Engineer: The target is tRNA-specific adenosine deaminase.

Target sequence: MPPAPHHDPRRGPPSVPSRDPRDAAVQAELVGRCLALAEQAAAAGDVPVGAVVVSPEGEIIGEGHNTREADGDPTGHAEIIALREAARRRGTWRLKDCTLAVTLEPCPMCAGAIVLSRIRRVIFGAWDEKAGGAGSVFDILREPRLNHWVEVHPEVRAEECAAQLSRFFAQRLRSNPGAE

Starting binder: MNEKELIERHKDLFKQHQRNVLLQVKNGFDLDDELEFAYKLLLHRIKQYTDDEALAKRVVKKQVKLTKEAALQ

Co-folded model of the target and the binder:
């Protein structure tokens, strides 16, 4: 008798947790949460980027959105905020086996923070052609000379993430011609 | 730009990509995940140099296949 479809080794048996961060549906759900967080940044006048950190057990243990303008913080990126919250909640800087999801490819600063915090996996939406540190300009997450490397899943709901950014800059240009 | 010229222009990128995938597999990452990332990354990079999407996909698929073959040795 052939095995049932749910015996896919990558999906596990039905009796185990279904929150596998390598599962496309789980990844899309996480990016959906990041998109909602990104809207909070936009509402405060910040570039709409949102991020979450997820424990190996599937729990969101850190959330963040850009606060550079709102807090006057040049390092106030969604990823940094989510990583700091996650570390606080776990009581350790080591976020071993955790997953970070974010709406935009991490910049070099955030890619470095992801490596230093021992994050296992990054899921991201849109590429950042100008400043991307996970493939577009640099690939810090996979740099051989470092001592930690990251599994990367790009282009998760990428068109939605890119559209969110485009709407923000279009609205900002109409409201503040010449600001950028 | 034809296929041959596109490959030659990006030979260092393709070499870097192959080395990164092999390193990741050596470090215990899943080969299929790494090849999927490589495909998306290389396609993202190659499409900056050509509007011909079919050509870009063809070039990238060839390079990912070579990387997969190297990883399975």
């Amino acid at each position: 008798m052939p095995p049932a479809p749910h015996h896919d080794p990558r999906r596990g048996p039905p009796s185990v947790p279904s929150r596998d961060p390598r599962d496309a549906a789980v990844q899309a759900e996480l990016v959906g949460r990041c998109l909602a967080l990104a809207e909070q940044a936009a509402a405060a006048g910040d570039v709409p980027v949102g991020a979450v950190v997820v424990s190996p057990e599937g729990e969101i243990i850190g959330e963040g959105h850009n606060t550079r303008e709102a807090d006057g913080d040049p390092t106030g990126h969604a990823e940094i905020i989510a990583l700091r919250e996650a570390a606080r909640r776990r009581g350790t800087w080591r976020l071993k086996d955790c997953t970070l999801a974010v709406t935009l490819e991490p910049c070099p600063m955030c890619a470095g923070a992801i490596v230093l915090s021992r994050i296992r996996r990054v899921i991201f939406g849109a590429w950042d052609e100008k400043a991307g540190g996970a493939g577009s300009v640099f690939d810090i997450l996979r740099e051989p000379r470092l001592n930690h490397w990251v599994e990367v899943h790009p282009e998760v709901r990428a068109e939605e993430c890119a559209a969110q950014l485009s709407r923000f800059f279009a609205q900002r240009l109409r409201s503040n011609p010449g600001a950028e | 730009m034809n296929e041959k010229e596109l490959i030659e222009r990006h030979k260092d990128l393709f070499k870097q990509h192959q080395r990164n995938v092999l390193l990741q597999v050596k470090n215990g990452f899943d080969l299929d995940d790494e090849l999927e990332f490589a495909y998306k990354l290389l396609l993202h990079r190659i499409k900056q140099y050509t509007d011909d999407e079919a050509l870009a996909k063809r070039v990238v698929k060839k390079q990912v296949k070579l990387t997969k073959e190297a990883a399975l040795q």

Analyst: All structures and binding outcomes here are computed predictions, not measurements.

Engineer: The binder's loop residue Phe29 touches target Arg120, Trp149, Val150 and Glu151, and its Arg45, in helix 2, hydrogen-bonds to target Gly135's backbone. Would F29W with R45Q make the complex more or less stable?

Analyst: Far less stable, by prediction. Gln45 keeps that bond, but Trp29 loses Arg120, and binder Gln24 loses its hydrogen bond to Val150's backbone. The larger ring may fit poorly, though neither mutation is isolated.

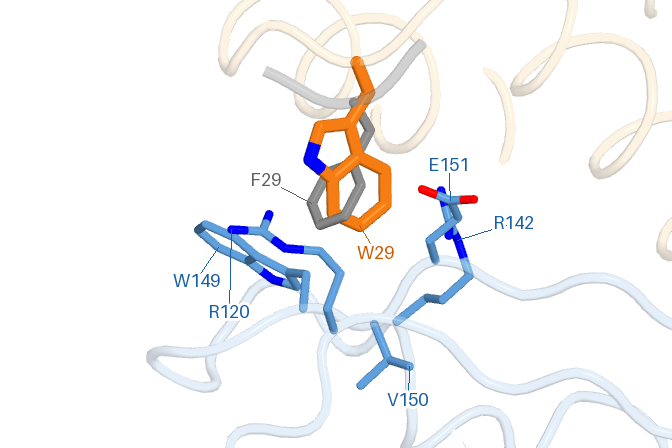
F29W, old side chain gray and new orange, with target residues including Arg120 and Trp149 in blue. Dashes in these pictures mark polar contacts in a single prediction; the text follows the consensus of the predictions, so the two can differ.

Engineer: In helix 2, Asp33 pairs with target Arg22 beside Glu151 and His153, while Leu41 meets target Trp127 and Gly135. Up, down or flat after D33K and L41T?

Analyst: Predicted binding is sharply down. The binder has no reliable placement, so contacts cannot explain why.

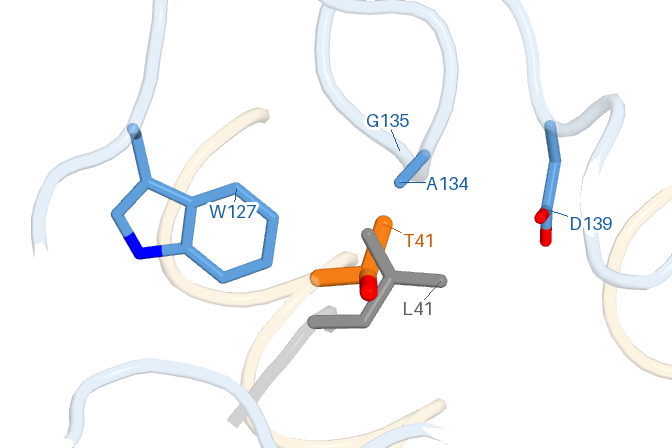
L41T with target Trp127 and Gly135.

Engineer: F29L changes the ring beside target Trp149, and D32L a helix 2 residue without lasting target contact. Is this variant expected to bind less well than the template?

Analyst: Yes, weaker binding is predicted. Leu29 only grazes the target, Leu32 stays unengaged, and binder Gln24 again loses its hydrogen bond. Leucine probably covers this patch less well.

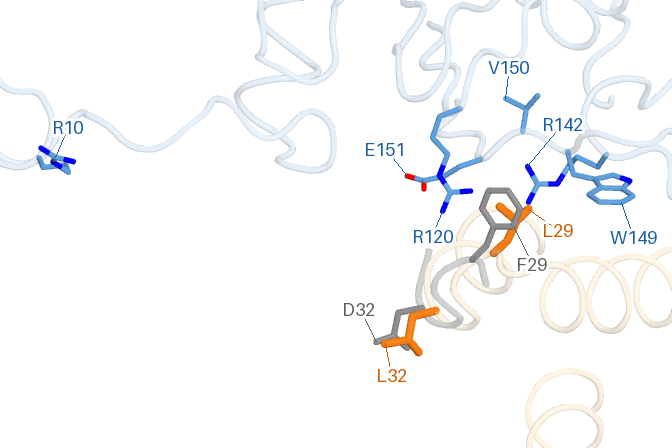
F29L and D32L with target Arg120, Trp149 and Glu151.

Engineer: Lys40, in helix 2, lies against target Pro154 and Glu155. Which way does binding move with K40Y?

Analyst: Downward, in the prediction. Tyr40 touches the same residues, so losing the positive charge near Glu155 may be the cost.

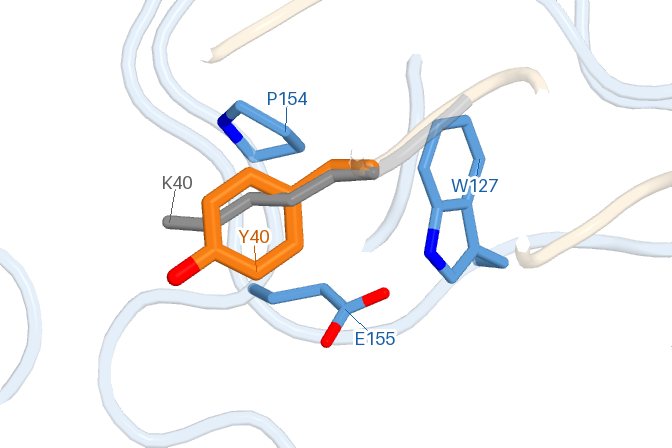
K40Y with target Pro154 and Glu155.

Engineer: Binder Arg45 bonds to target Gly135, while Val59, in helix 3, has no regular target partner. What is the expected affinity change for R45K with V59I?

Analyst: An increase is expected, making this the template. Lys45 bonds to target Ser136's backbone, binder His44 loses its bond to Ser136, and Ile59 remains unengaged. The contacts don't clearly explain the gain.

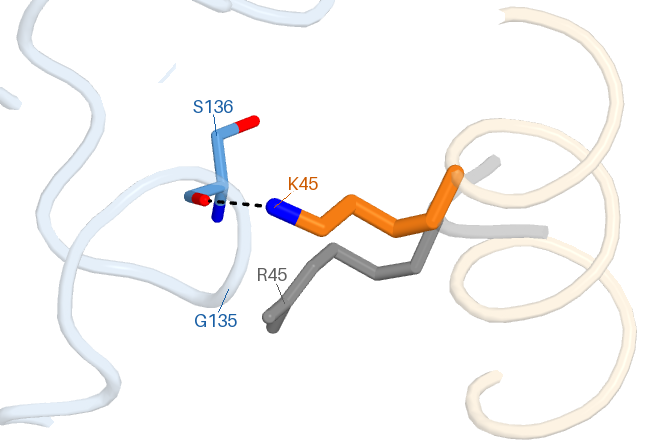
R45K with target Gly135 and Ser136.

Engineer: Asn27, in helix 1, touches target Trp149, and binder Leu41 meets target Trp127 and Gly135. Would I regret ordering N27L with L41Y?

Analyst: Probably; predicted binding gets much worse. Leu27 adds target Pro144 and Tyr41 bonds to Gly135's backbone, but binder Asn20 loses target Asp139 and Arg142. Tyrosine's bulk may shift the binder.

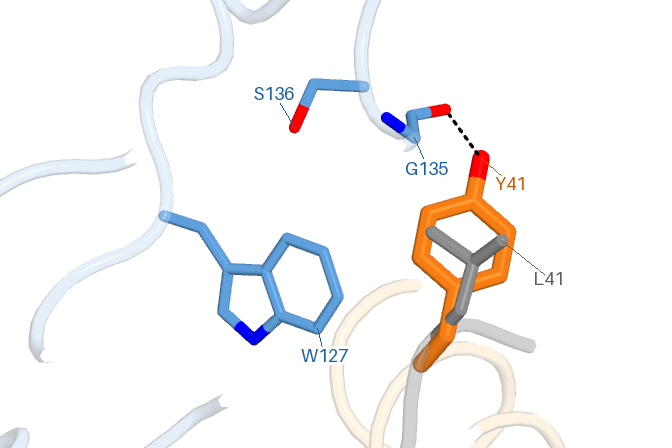
L41Y with target Trp127 and Gly135.

Engineer: Leu23, in helix 1, rests against target Pro144 and Trp149, which binder Phe29 also touches. Is the complex more or less stable with L23M and F29Y?

Analyst: About equally stable, as modelled, so the template stays. Met23 adds target Arg142. Tyr29 keeps target Arg120 and Glu151 and hydrogen-bonds to Trp149's backbone, perhaps offsetting lost packing.

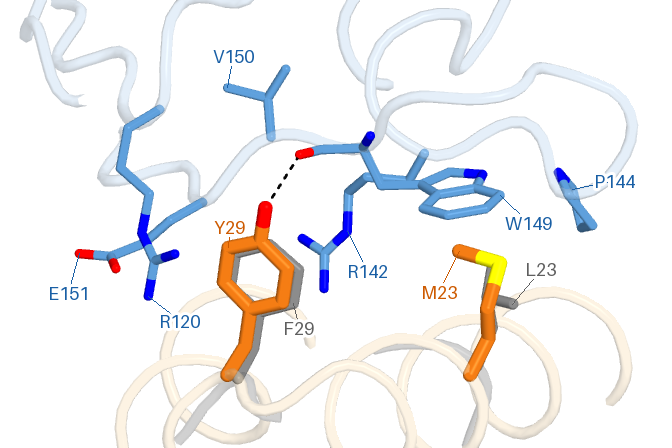
F29Y and L23M with target Arg120, Pro144 and Trp149.

Engineer: Arg19, in helix 1, touches target Pro144, and binder Leu41 adjoins target Trp127 and Gly135. Up, down or flat after R19L and L41F?

Analyst: Far down, by prediction. Leu19 leaves the target. Phe41 keeps leucine's partners, yet binder Asn20 and Gln24 lose hydrogen bonds. Either the missing arginine or the added bulk could be responsible.

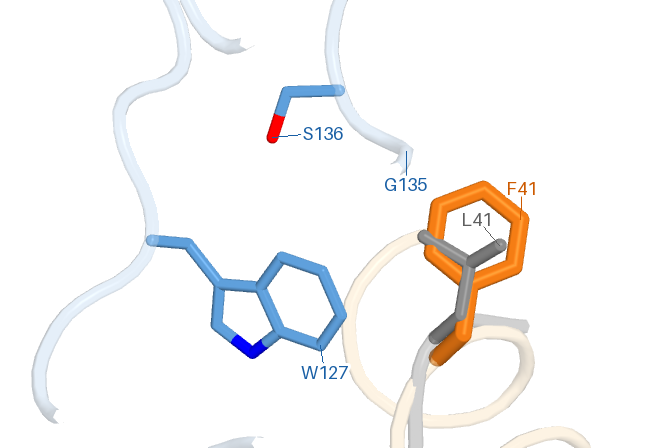
L41F with target Trp127 and Gly135.

Engineer: Is weaker binding expected from L23I, beside target Pro144 and Trp149, with L41Y, beside target Trp127?

Analyst: Yes, much weaker binding is predicted. Ile23 keeps only Pro144. Tyr41 retains leucine's partners, but binder Asn20 disengages, as in both earlier variants with a ring at 41. That suggests crowding, though each carries a second mutation.

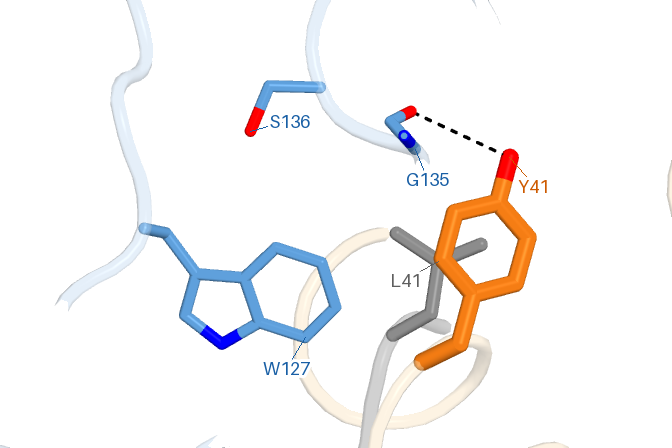
L41Y with target Trp127, Gly135 and Ser136.

Engineer: Binder Lys45 bonds to target Ser136's backbone. Which direction does binding move with K45F?

Analyst: Steeply downward, as computed. Phe45 touches target Glu129 and Ser136, but its side chain cannot donate a hydrogen bond, and binder Asn20, Leu23 and Phe29 shed contacts. This site seems to prefer a flexible, positive donor.

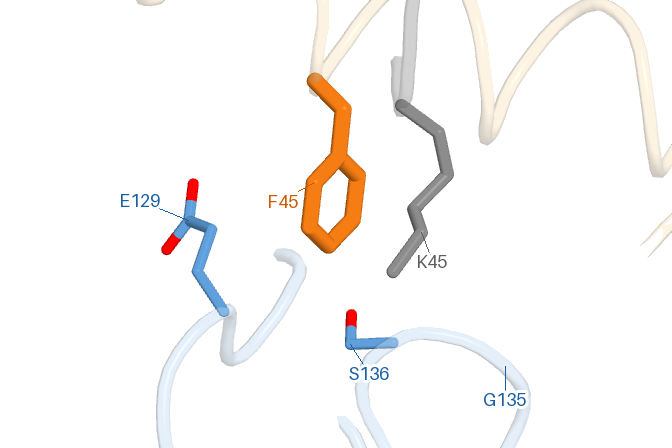
K45F with target Glu129 and Ser136.

Engineer: What affinity change is expected for L23N, replacing the leucine against target Pro144 and Trp149?

Analyst: A predicted increase, and it joins the template. Asn23 keeps only Pro144, while binder His17 and His44 gain hydrogen bonds to target Arg142 and Ser136, respectively. A smaller polar residue may let the helices settle better.

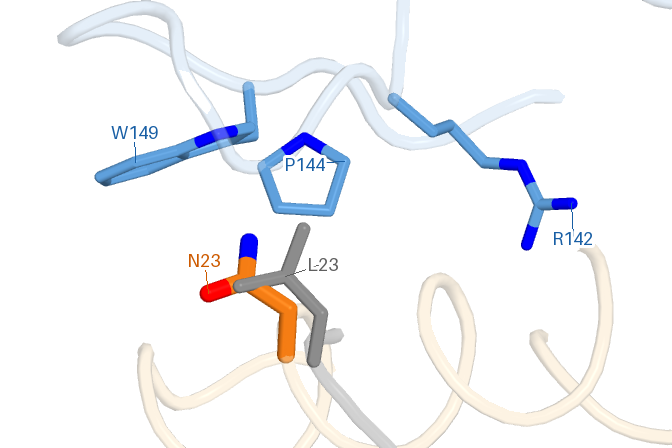
L23N with target Arg142, Pro144 and Trp149.

Engineer: Gln24, in helix 1, touches target Arg142 and bonds to Val150; binder Asp33 pairs with target Arg22. Would I regret Q24P with D33I?

Analyst: Not really; predicted binding is about unchanged, and neither is kept. Ile33 rests against target Arg22 and Glu151, while Pro24 loses the bond and only brushes Arg142. A gain and a loss may cancel.

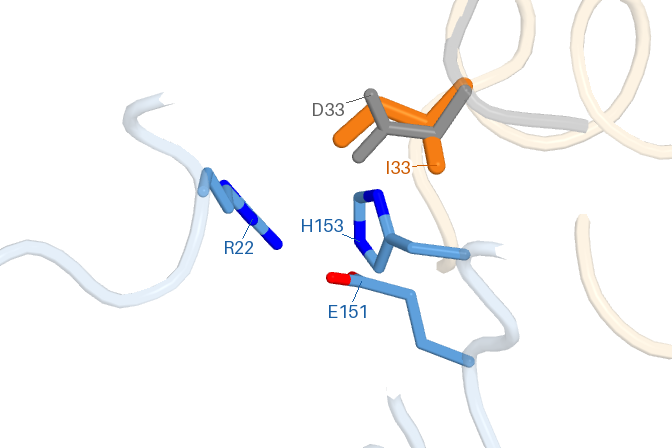
D33I with target Arg22, Glu151 and His153.

Engineer: His17, in helix 1, bonds to target Arg142, and binder Asp33 sits near the similarly charged target Glu151. Would H17D with D33I make the complex more or less stable?

Analyst: More stable, by prediction, and both enter the template. Asp17 forms a salt bridge with Arg142, and Ile33 contacts target Arg22, Glu151 and His153. Binder Arg19 gains a bridge to target Glu143, while binder Asp30 and Glu34 lose theirs. New charge pairing and relieved repulsion may both help.

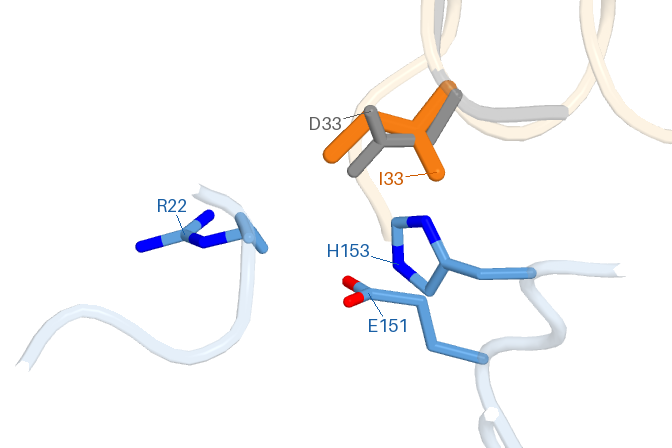
D33I with target Arg22, Glu151 and His153.

Engineer: Binder Asp17 pairs with target Arg142, and binder Phe29 spans target Arg120 and Trp149 through Glu151. Up, down or flat after D17S and F29D?

Analyst: Modelled binding is far down. Ser17 disengages, and Asp29 trades the ring's packing for a bridge to Arg120, apparently too little compensation.

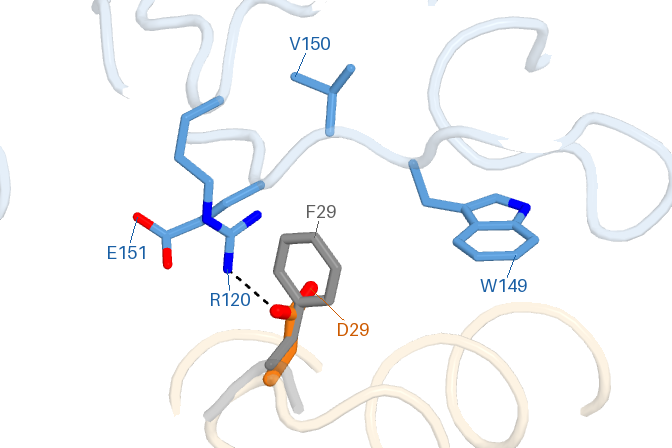
F29D with target Arg120 and Trp149.

Engineer: Binder Gln24 and Lys45 bond to the backbones of target Val150 and Ser136. Is weaker binding expected from Q24R with K45Y?

Analyst: Yes, far weaker binding is predicted. Both bonds persist, and Tyr45 adds one to target Gly135, but Arg24 sits against target Arg142. Binder Arg19 loses its contacts and Asn20 its hydrogen bond. Repulsion between the arginines or the ring at 45 could be to blame.

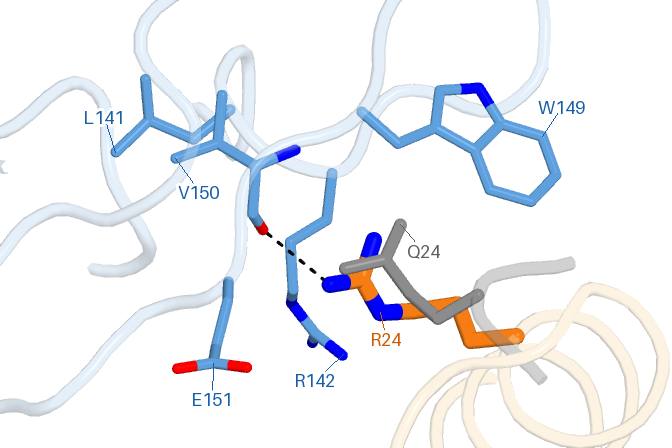
Q24R with target Arg142, Trp149 and Val150.

Engineer: Which design comes out best?

Analyst: The template carrying H17D, L23N, D33I, R45K and V59I, predicted to bind far better than the start: MNEKELIERHKDLFKQDQRNVLNQVKNGFDLDIELEFAYKLLLHKIKQYTDDEALAKRIVKKQVKLTKEAALQ

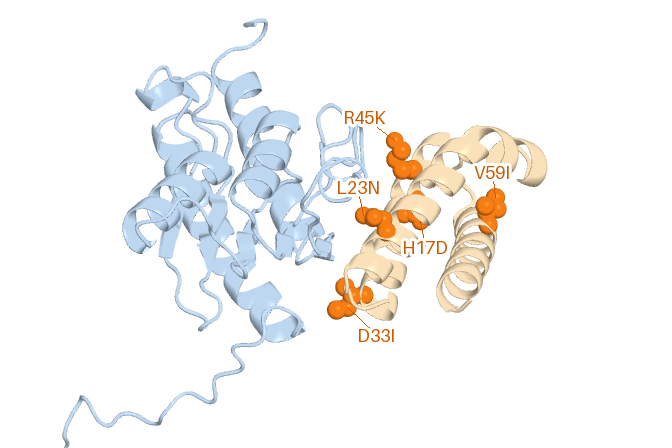
The final complex, target pale blue and binder pale orange, with mutated side chains as orange spheres.

Engineer: What does this target want from a binder?

Analyst: On helix 1, the predictions favor polar side chains: Asp17, Asn20 and Gln24 around target Arg142, Arg19 opposite target Glu143, and Asn23 by target Pro144. In the loop, they favor Phe29 against target Trp149, with tyrosine apparently tolerated.

On helix 2, they favor nonpolar Ile33 by target Glu151; Phe37, Leu41 and His44 around target Trp127; and lysines at 40 and 45, by target Glu155 and Ser136.

They disfavor tyrosine at binder position 40 and phenylalanine at 45. Less certainly, because those mutations come in pairs, they disfavor rings at 41, tyrosine at 45, arginine at 24, and tryptophan, leucine or aspartate at 29.